Designing a minibinder against an aspartyl-tRNA amidotransferase

A lone phenylalanine stood out among the charged and polar side chains of this largely helical site. It belonged to an aspartyl-tRNA amidotransferase, possibly just one domain, from unclassified Candidatus Omnitrophota. Structures and binding effects here were predicted by modeling, not measured.

Target sequence: MSLLEQIEKDVIVAMKTKDHIKVSTLRMLKSALGNYLIQVKKDKAEDSEVLGIITKQAKQRRESVDSFEKAERKDLADKEKAELAILEAYLPKQLTEDELKTAVQNAIAISGAQGPADMGKLMKILMPAIQGKADGKRVQEAVKALLK

Starting binder, 94 residues: EDFAAFFRAFRNIREFVEYLRELFERGDIAELDRLEHATDRLYQELMARVFDAEDPEEKRRLSRELAEFEKFYYRERRVLAKIFREEEERRRRR

This is the structural model for those sequences.
Amino acid sequence: MSLLEQIEKDVIVAMKTKDHIKVSTLRMLKSALGNYLIQVKKDKAEDSEVLGIITKQAKQRRESVDSFEKAERKDLADKEKAELAILEAYLPKQLTEDELKTAVQNAIAISGAQGPADMGKLMKILMPAIQGKADGKRVQEAVKALLK
Amino acid sequence: EDFAAFFRAFRNIREFVEYLRELFERGDIAELDRLEHATDRLYQELMARVFDAEDPEEKRRLSRELAEFEKFYYRERRVLAKIFREEEERRRRR
Repeated sequence: MSLLEQIEKDVIVAMKTKDHIKVSTLRMLKSALGNYLIQVKKDKAEDSEVLGIITKQAKQRRESVDSFEKAERKDLADKEKAELAILEAYLPKQLTEDELKTAVQNAIAISGAQGPADMGKLMKILMPAIQGKADGKRVQEAVKALLK
Repeated sequence: EDFAAFFRAFRNIREFVEYLRELFERGDIAELDRLEHATDRLYQELMARVFDAEDPEEKRRLSRELAEFEKFYYRERRVLAKIFREEEERRRRR
């Protein structure tokens, strides 16, 4: 069963259980996906495309949480956190900073990378190991810190 | 408490966004909070009506109404987050 099909089923279940935050979150995700498919002229989304859109939506929620917390609006921040949790349930579990550091250290050891000139060698080992469990900026920062 | 009639008075999302910024600029946080709670309540009511509707044509009509309202519902929260971020940035520059 595709990820989109699972999302569609989850919307129906959420409507039946009157989980309003989940319904609105998933309906907006489906709307964003529909717009994407029109833009790229496709009838169906691959799971990787669906995950990409979920990742973008989750990032937007994280930014809103930060804004509302800084404004001392915990009530609004908590609402965004609830939506974020719904989106994250569809994503691979994200690595903690310690887990990312460990993954980078292991990849350096396996690849034999010694500096920035060995980036391609390092990434060939590292990217499969993290497989979407950390965004590219976090990966770049961790590599930069550990590879020198 | 005619929030449903109130939202129907806005011709487009831009007018609603301008109203939210107006409320924030004059410091009417109480009205901003009241509107946020009203959109949540109205959303719950529309969802229930869509779910409970038995006539297929009525269900389709209510679903379109829900979809239109969802545009305001989502825009409200994004606008509020942006307003608070901009105010935070302004305070830091001072």

The binder met the target with its third and fourth helices. On helix 3, Asp33, Glu36 and Asp40 paired with target Arg73 and Lys79, while Tyr43, Gln44, Met47 and Phe51 covered the target between Met15 and Ser24. On helix 4, Glu70 paired with target Arg27, Arg77 paired with target Glu80 and Glu83, and Leu80, Ala81 and Phe84 gathered around that phenylalanine, target Phe68. Each step edited the running best, initially the starting binder, and was compared with it.

Step 1 made p.Glu70Lys and p.Arg77Tyr, which were computed to be strongly unfavorable. No reliable complex emerged. Lysine put a positive charge where glutamate had paired with target Arg27, and tyrosine could not replace the salt bridges to target Glu80 and Glu83. Either change could have been responsible.

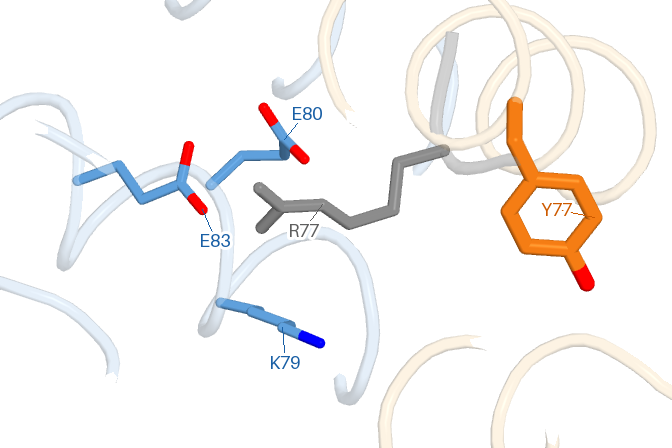
p.Arg77Tyr overlaid on the earlier pose near target Lys79, Glu80 and Glu83, with the old side chain gray, the new orange and target residues blue. Only one of the repeated predictions is pictured each time, with dashes for its possible hydrogen bonds; the text goes by what most predictions agree on, which may be fewer bonds.

Step 2 combined p.Gln44Lys and p.Met47Gln, and was predicted to improve binding. Lys44 lay against target His20, as glutamine had. Gln47 kept methionine's packing on target His20 and Val23 and added hydrogen bonds to the histidine and its backbone. An amide that both packs and bonds plausibly suited this partly polar patch. Both edits entered the running best.

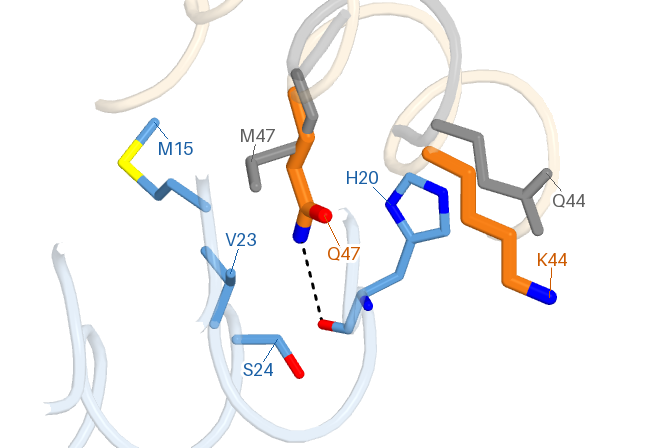
p.Met47Gln and p.Gln44Lys beside target Met15, His20, Val23 and Ser24.

In step 3, p.Lys44Met, p.Phe51Asn and p.Arg77Tyr greatly underperformed in silico. The binder could not be placed with confidence. Methionine might still have rested on target His20, but asparagine offered little of the nonpolar surface that Phe51 had laid on target Met15 and Lys16, and tyrosine again removed the charge facing the target glutamates.

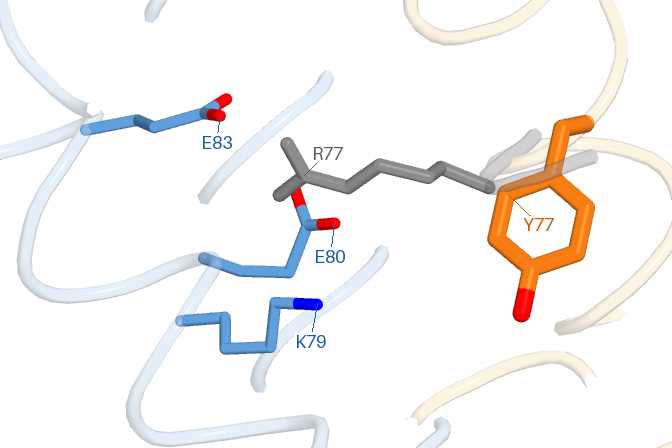
p.Arg77Tyr superimposed on the earlier pose, with target Lys79, Glu80 and Glu83.

For step 4, p.Asp33Asn, p.Arg77Lys and p.Ala81Arg, the predicted effect was sharply negative. The pose was uncertain. Asparagine neutralized the partner of target Arg73, and lysine kept the charge at 77 without arginine's broad bonding group. Arginine at 81 may have crowded target Ser64 and Phe68, where only a methyl group had sat.

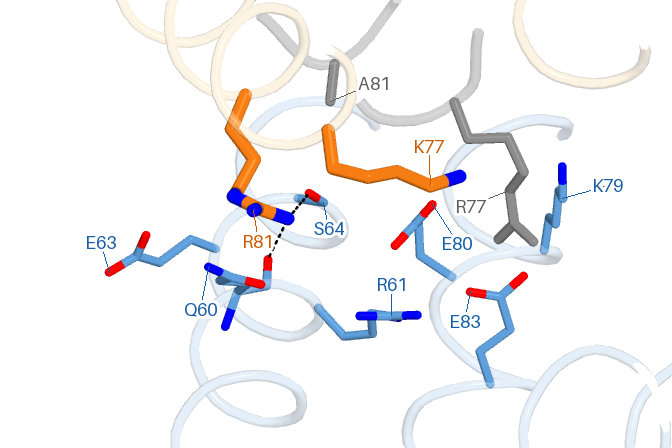
p.Ala81Arg and p.Arg77Lys among target Gln60, Arg61, Glu63, Ser64, Lys79, Glu80 and Glu83.

Step 5 introduced p.Asp52Pro and p.Ala81Ile, which were predicted to be very damaging. No dependable pose was found. Proline gave up a salt bridge to target Lys18 and may have distorted helix 3, while branched isoleucine needed more room than alanine against target Ser64 and Phe68.

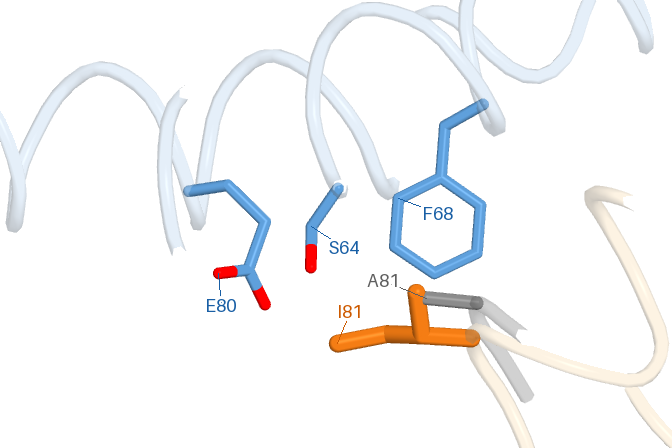
p.Ala81Ile laid onto the earlier pose by target Ser64, Phe68 and Glu80.

The edits of step 6, p.Lys44Ala, p.Gln47Tyr and p.Glu70Ala, were predicted to impair binding severely. The model settled on no clear arrangement. The alanines removed side chains that had reached target His20 and Arg27, and a rigid tyrosine ring seemed unlikely to reproduce glutamine's hydrogen bonds to that histidine.

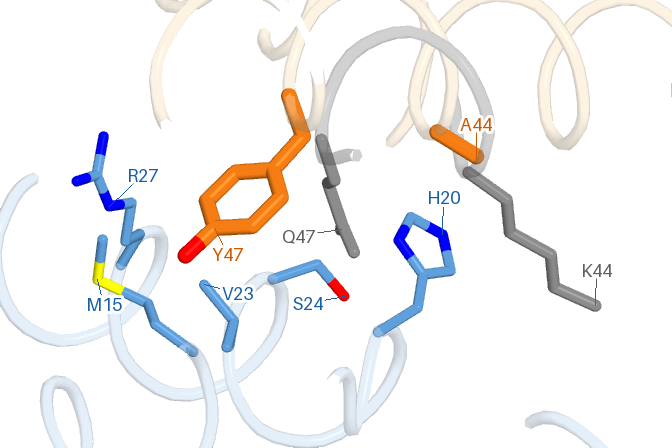
p.Gln47Tyr and p.Lys44Ala with target Met15, His20, Val23, Ser24 and Arg27.

Step 7 paired p.Leu66Lys with p.Phe84Met and was computed to be highly unfavorable. Without a trustworthy pose, only the old contacts offered clues. Leu66 had packed against target Arg27, which lysine might repel. Phe84 had covered target Phe68 and Ala71, and methionine, though hydrophobic, lacks a flat aromatic face.

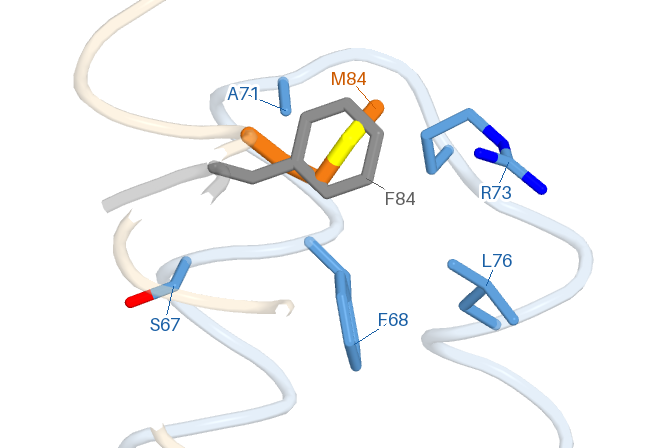
p.Phe84Met near target Ser67, Phe68, Ala71, Arg73 and Leu76.

In step 8, p.Tyr43Leu, p.Asp52Met and p.Ala81Phe had a large negative predicted effect. The docking was again unresolved. Leucine replaced the ring lying on target Ser24, methionine could not pair with target Lys18, and phenylalanine may have been too bulky beside target Ser64 and Phe68.

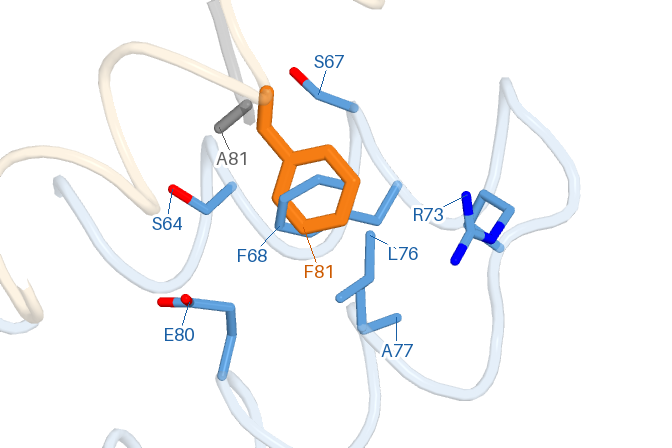
p.Ala81Phe placed on the earlier pose amid target Ser64, Ser67, Phe68, Arg73, Leu76, Ala77 and Glu80.

Step 9 brought p.Tyr43Gln, p.Leu66Asp and p.Arg78Trp, and underperformed in silico. Gln43 traded packing for a hydrogen bond to target Ser24, and Asp66 traded packing for a salt bridge to target Arg27. Trp78 leaned on target Gln60, which arginine had only grazed. Binder Gln47 gained a bond to target Ser24 but lost its bond to the His20 backbone. These reasonable-looking contacts did not explain the decline.

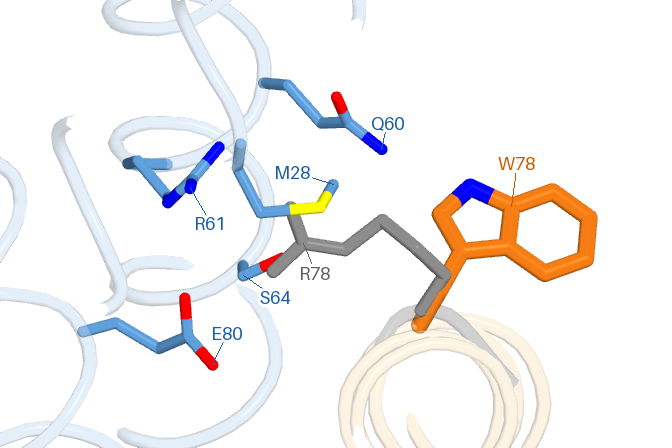
p.Arg78Trp beside target Met28, Gln60, Arg61, Ser64 and Glu80.

With p.Arg77Asn and p.Phe84Asp, step 10 was predicted to be severely damaging. No convincing complex formed. Asparagine was uncharged and probably too short to reach target Glu80 and Glu83, while aspartate put a charge where a ring had covered nonpolar target Phe68 and Ala71.

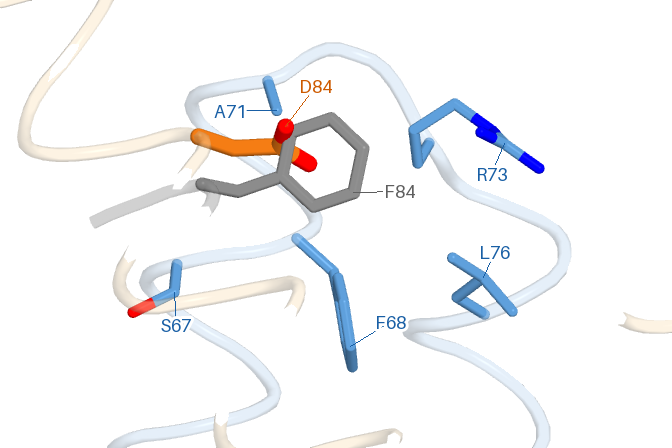
p.Phe84Asp overlaid on the earlier pose, with target Ser67, Phe68, Ala71, Arg73 and Leu76.

Step 11 made p.Ala48Asn, p.Glu70Asp and p.Tyr73Ala, which were predicted to be advantageous. Asn48 hydrogen-bonded to target His20, where alanine had made no lasting contact. Asp70 kept the salt bridge to target Arg27 without glutamate's packing, and binder position 73 engaged the target neither before nor after. The backbone of binder Ser63 gained a bond to target Arg27. Binder Phe51 shifted from target Lys16 toward His20 and Val23, while Gln47 lost its Val23 packing and its bond to the His20 side chain. The gain may have reflected this overall resettling, and all three edits were carried forward.

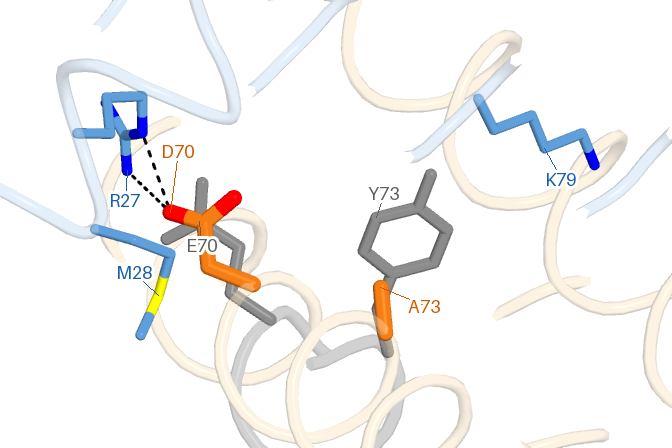
p.Glu70Asp and p.Tyr73Ala with target Arg27, Met28 and Lys79.

In step 12, p.Ala67Val, p.Arg77His and p.Ala81Ile were computed to be markedly unfavorable. The binder's position was left in doubt. Valine added bulk where alanine had brushed target Arg27. Histidine, shorter and mostly neutral, replaced an arginine that now packed on target Phe68 as well as bridging the glutamates. Isoleucine again may have crowded target Ser64 and Phe68.

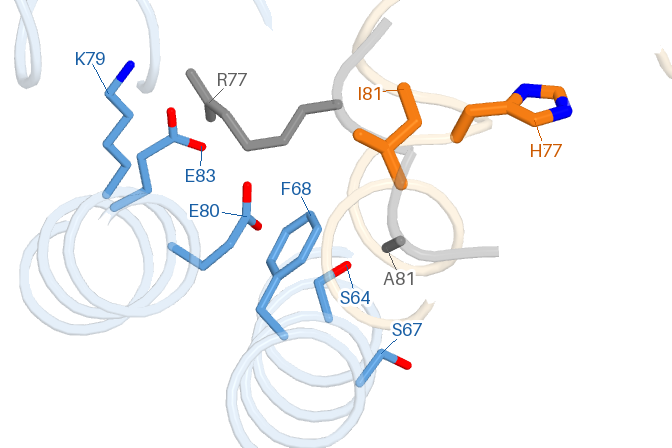
p.Arg77His and p.Ala81Ile superimposed on the earlier pose near target Ser64, Ser67, Phe68, Lys79, Glu80 and Glu83.

Step 13, with p.Tyr43Asn, p.Ala67Ser and p.Phe84Tyr, outperformed the running best in silico. Asn43 hydrogen-bonded to target Ser24 in place of tyrosine's packing, and binder Ser67 turned a glancing contact with target Arg27 into a hydrogen bond. Tyr84 preserved the packing on target Phe68 and Ala71 while also resting on and bonding to target Arg73. Binder Gln47 picked up target Val23 and Ser24, and Val50 met target Met15, although Phe51 withdrew from target Lys18, His20 and Val23. Adding polar bonds while keeping the ring at 84 probably helped, but no edit was isolated. All three were retained.

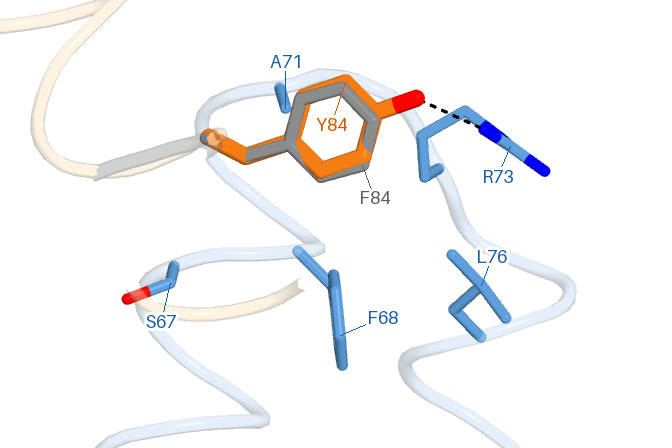
p.Phe84Tyr beside target Ser67, Phe68, Ala71, Arg73 and Leu76.

Step 14 tried p.Ser63Asp, p.Arg77His and p.Ala81Thr, and was predicted to impair binding greatly. Asp63 exchanged serine's hydrogen bonds to target Arg27 for a salt bridge. Thr81 kept alanine's packing and bonded to target Ser64, while binder Arg78 lost its own bond to that serine. His77 packed on and bonded to target Lys79 but no longer engaged Phe68, Glu80 or Glu83, a loss that may have outweighed the new contacts.

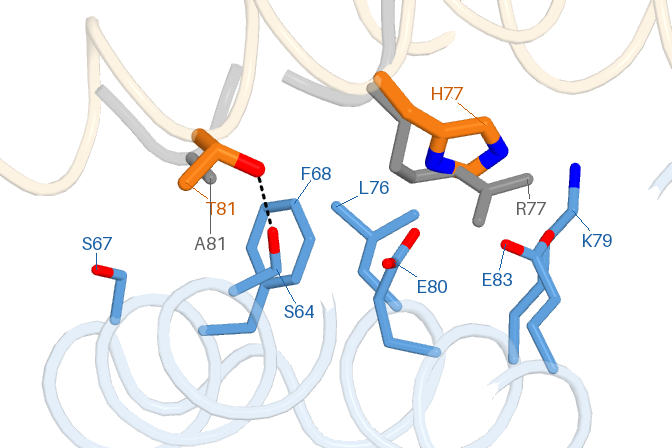
p.Arg77His and p.Ala81Thr among target Ser64, Ser67, Phe68, Leu76, Lys79, Glu80 and Glu83.

For p.Glu36Arg and p.Phe51Tyr in step 15, the predicted effect was about neutral. Tyr51 packed on target Met15 and Lys16 as phenylalanine had. Arg36 stayed against target Leu76 and swapped a salt bridge with Lys79 for one with Asp75, which perhaps offset its nearness to positive target Arg73. Binder Arg77 lost packing on target Phe68 and Glu80 and approached the like charges of Arg61 and Lys79, and binder Tyr74 stopped packing on target Arg61. Neither edit was kept.

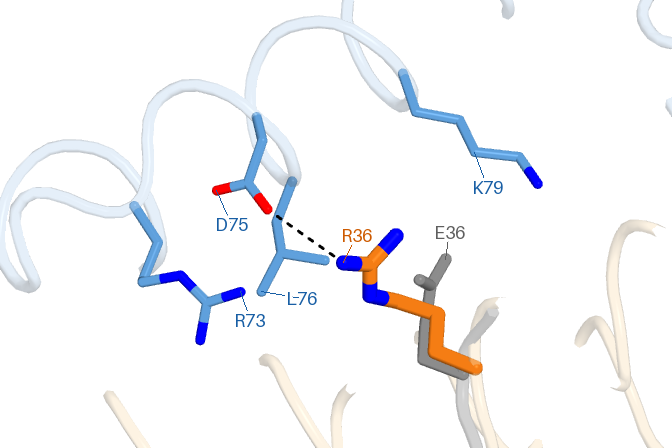
p.Glu36Arg with target Arg73, Asp75, Leu76 and Lys79.

Step 16 combined p.Asp40Asn, p.Phe51Ala and p.Arg77Leu, which were computed to be heavily unfavorable. No credible pose resulted. The edits removed the charge paired with target Lys79, the ring on target Met15 and Lys16, and any side-chain bonding from 77 to the target glutamates. Their shares of the loss could not be separated.

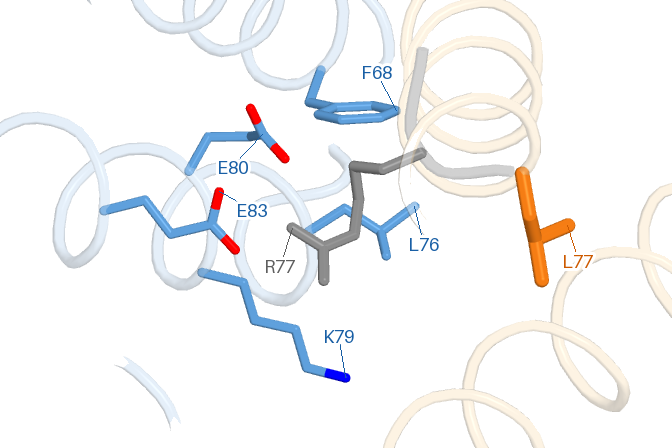
p.Arg77Leu laid onto the earlier pose by target Phe68, Leu76, Lys79, Glu80 and Glu83.

In step 17, p.His37Ala, p.Arg77Gln and p.Glu89Arg were predicted to be tolerated, with little net change. Ala37 gave up a marginal contact with target Lys79, and position 89 had no persistent contact either way. Gln77 lost arginine's packing but replaced the salt bridges to target Glu80 and Glu83 with hydrogen bonds. This suggested that reaching those glutamates mattered more than positive charge itself. The running best was unchanged.

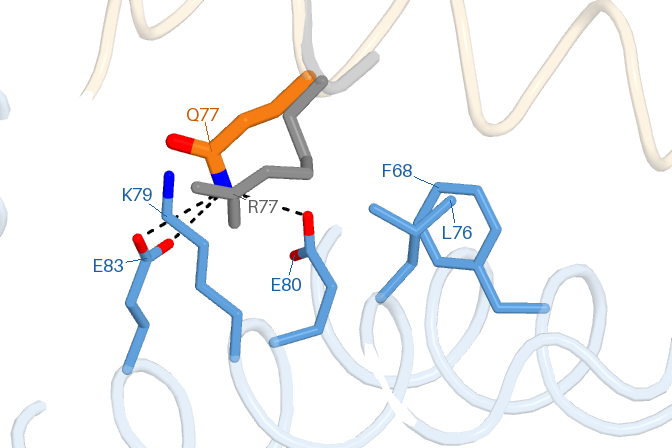
p.Arg77Gln near target Phe68, Leu76, Lys79, Glu80 and Glu83.

The overall best was the design from step 13, carrying p.Tyr43Asn, p.Gln44Lys, p.Met47Gln, p.Ala48Asn, p.Ala67Ser, p.Glu70Asp, p.Tyr73Ala and p.Phe84Tyr. It far outperformed the start in silico, with a confidently modeled interface.

Final sequence: EDFAAFFRAFRNIREFVEYLRELFERGDIAELDRLEHATDRLNKELQNRVFDAEDPEEKRRLSRELSEFDKFAYRERRVLAKIYREEEERRRRR

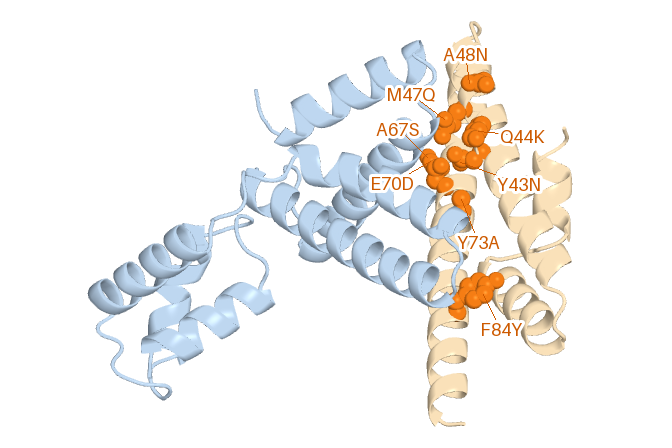
The final complex, with the target pale blue, the binder pale orange and side chains differing from the start as orange spheres.

Because edits always came in groups, the preferences at single positions remained inferences. Around target Phe68, the predictions favored an aromatic ring at binder 84, with tyrosine also reaching target Arg73, alongside Leu80 and a small Ala81. Target Glu80 and Glu83 called for a long hydrogen-bond donor at binder 77, either arginine or glutamine. Target Arg27 was best served by an acid at binder 70, with Ser63, Leu66 and Ser67 around it.

On helix 3, the predictions favored amides at 43 and 47 facing target Ser24 and His20, and an aromatic ring at 51 against target Met15 and Lys16. Asp33 and Asp40 supplied partners for target Arg73 and Lys79, while position 36 accepted either charge. The changes to avoid, all seen only in designs predicted to bind much worse, were enlarging Ala81, removing the ring at 51 or 84, losing the acid at 70, and giving 77 a side chain unable to bond to both target glutamates.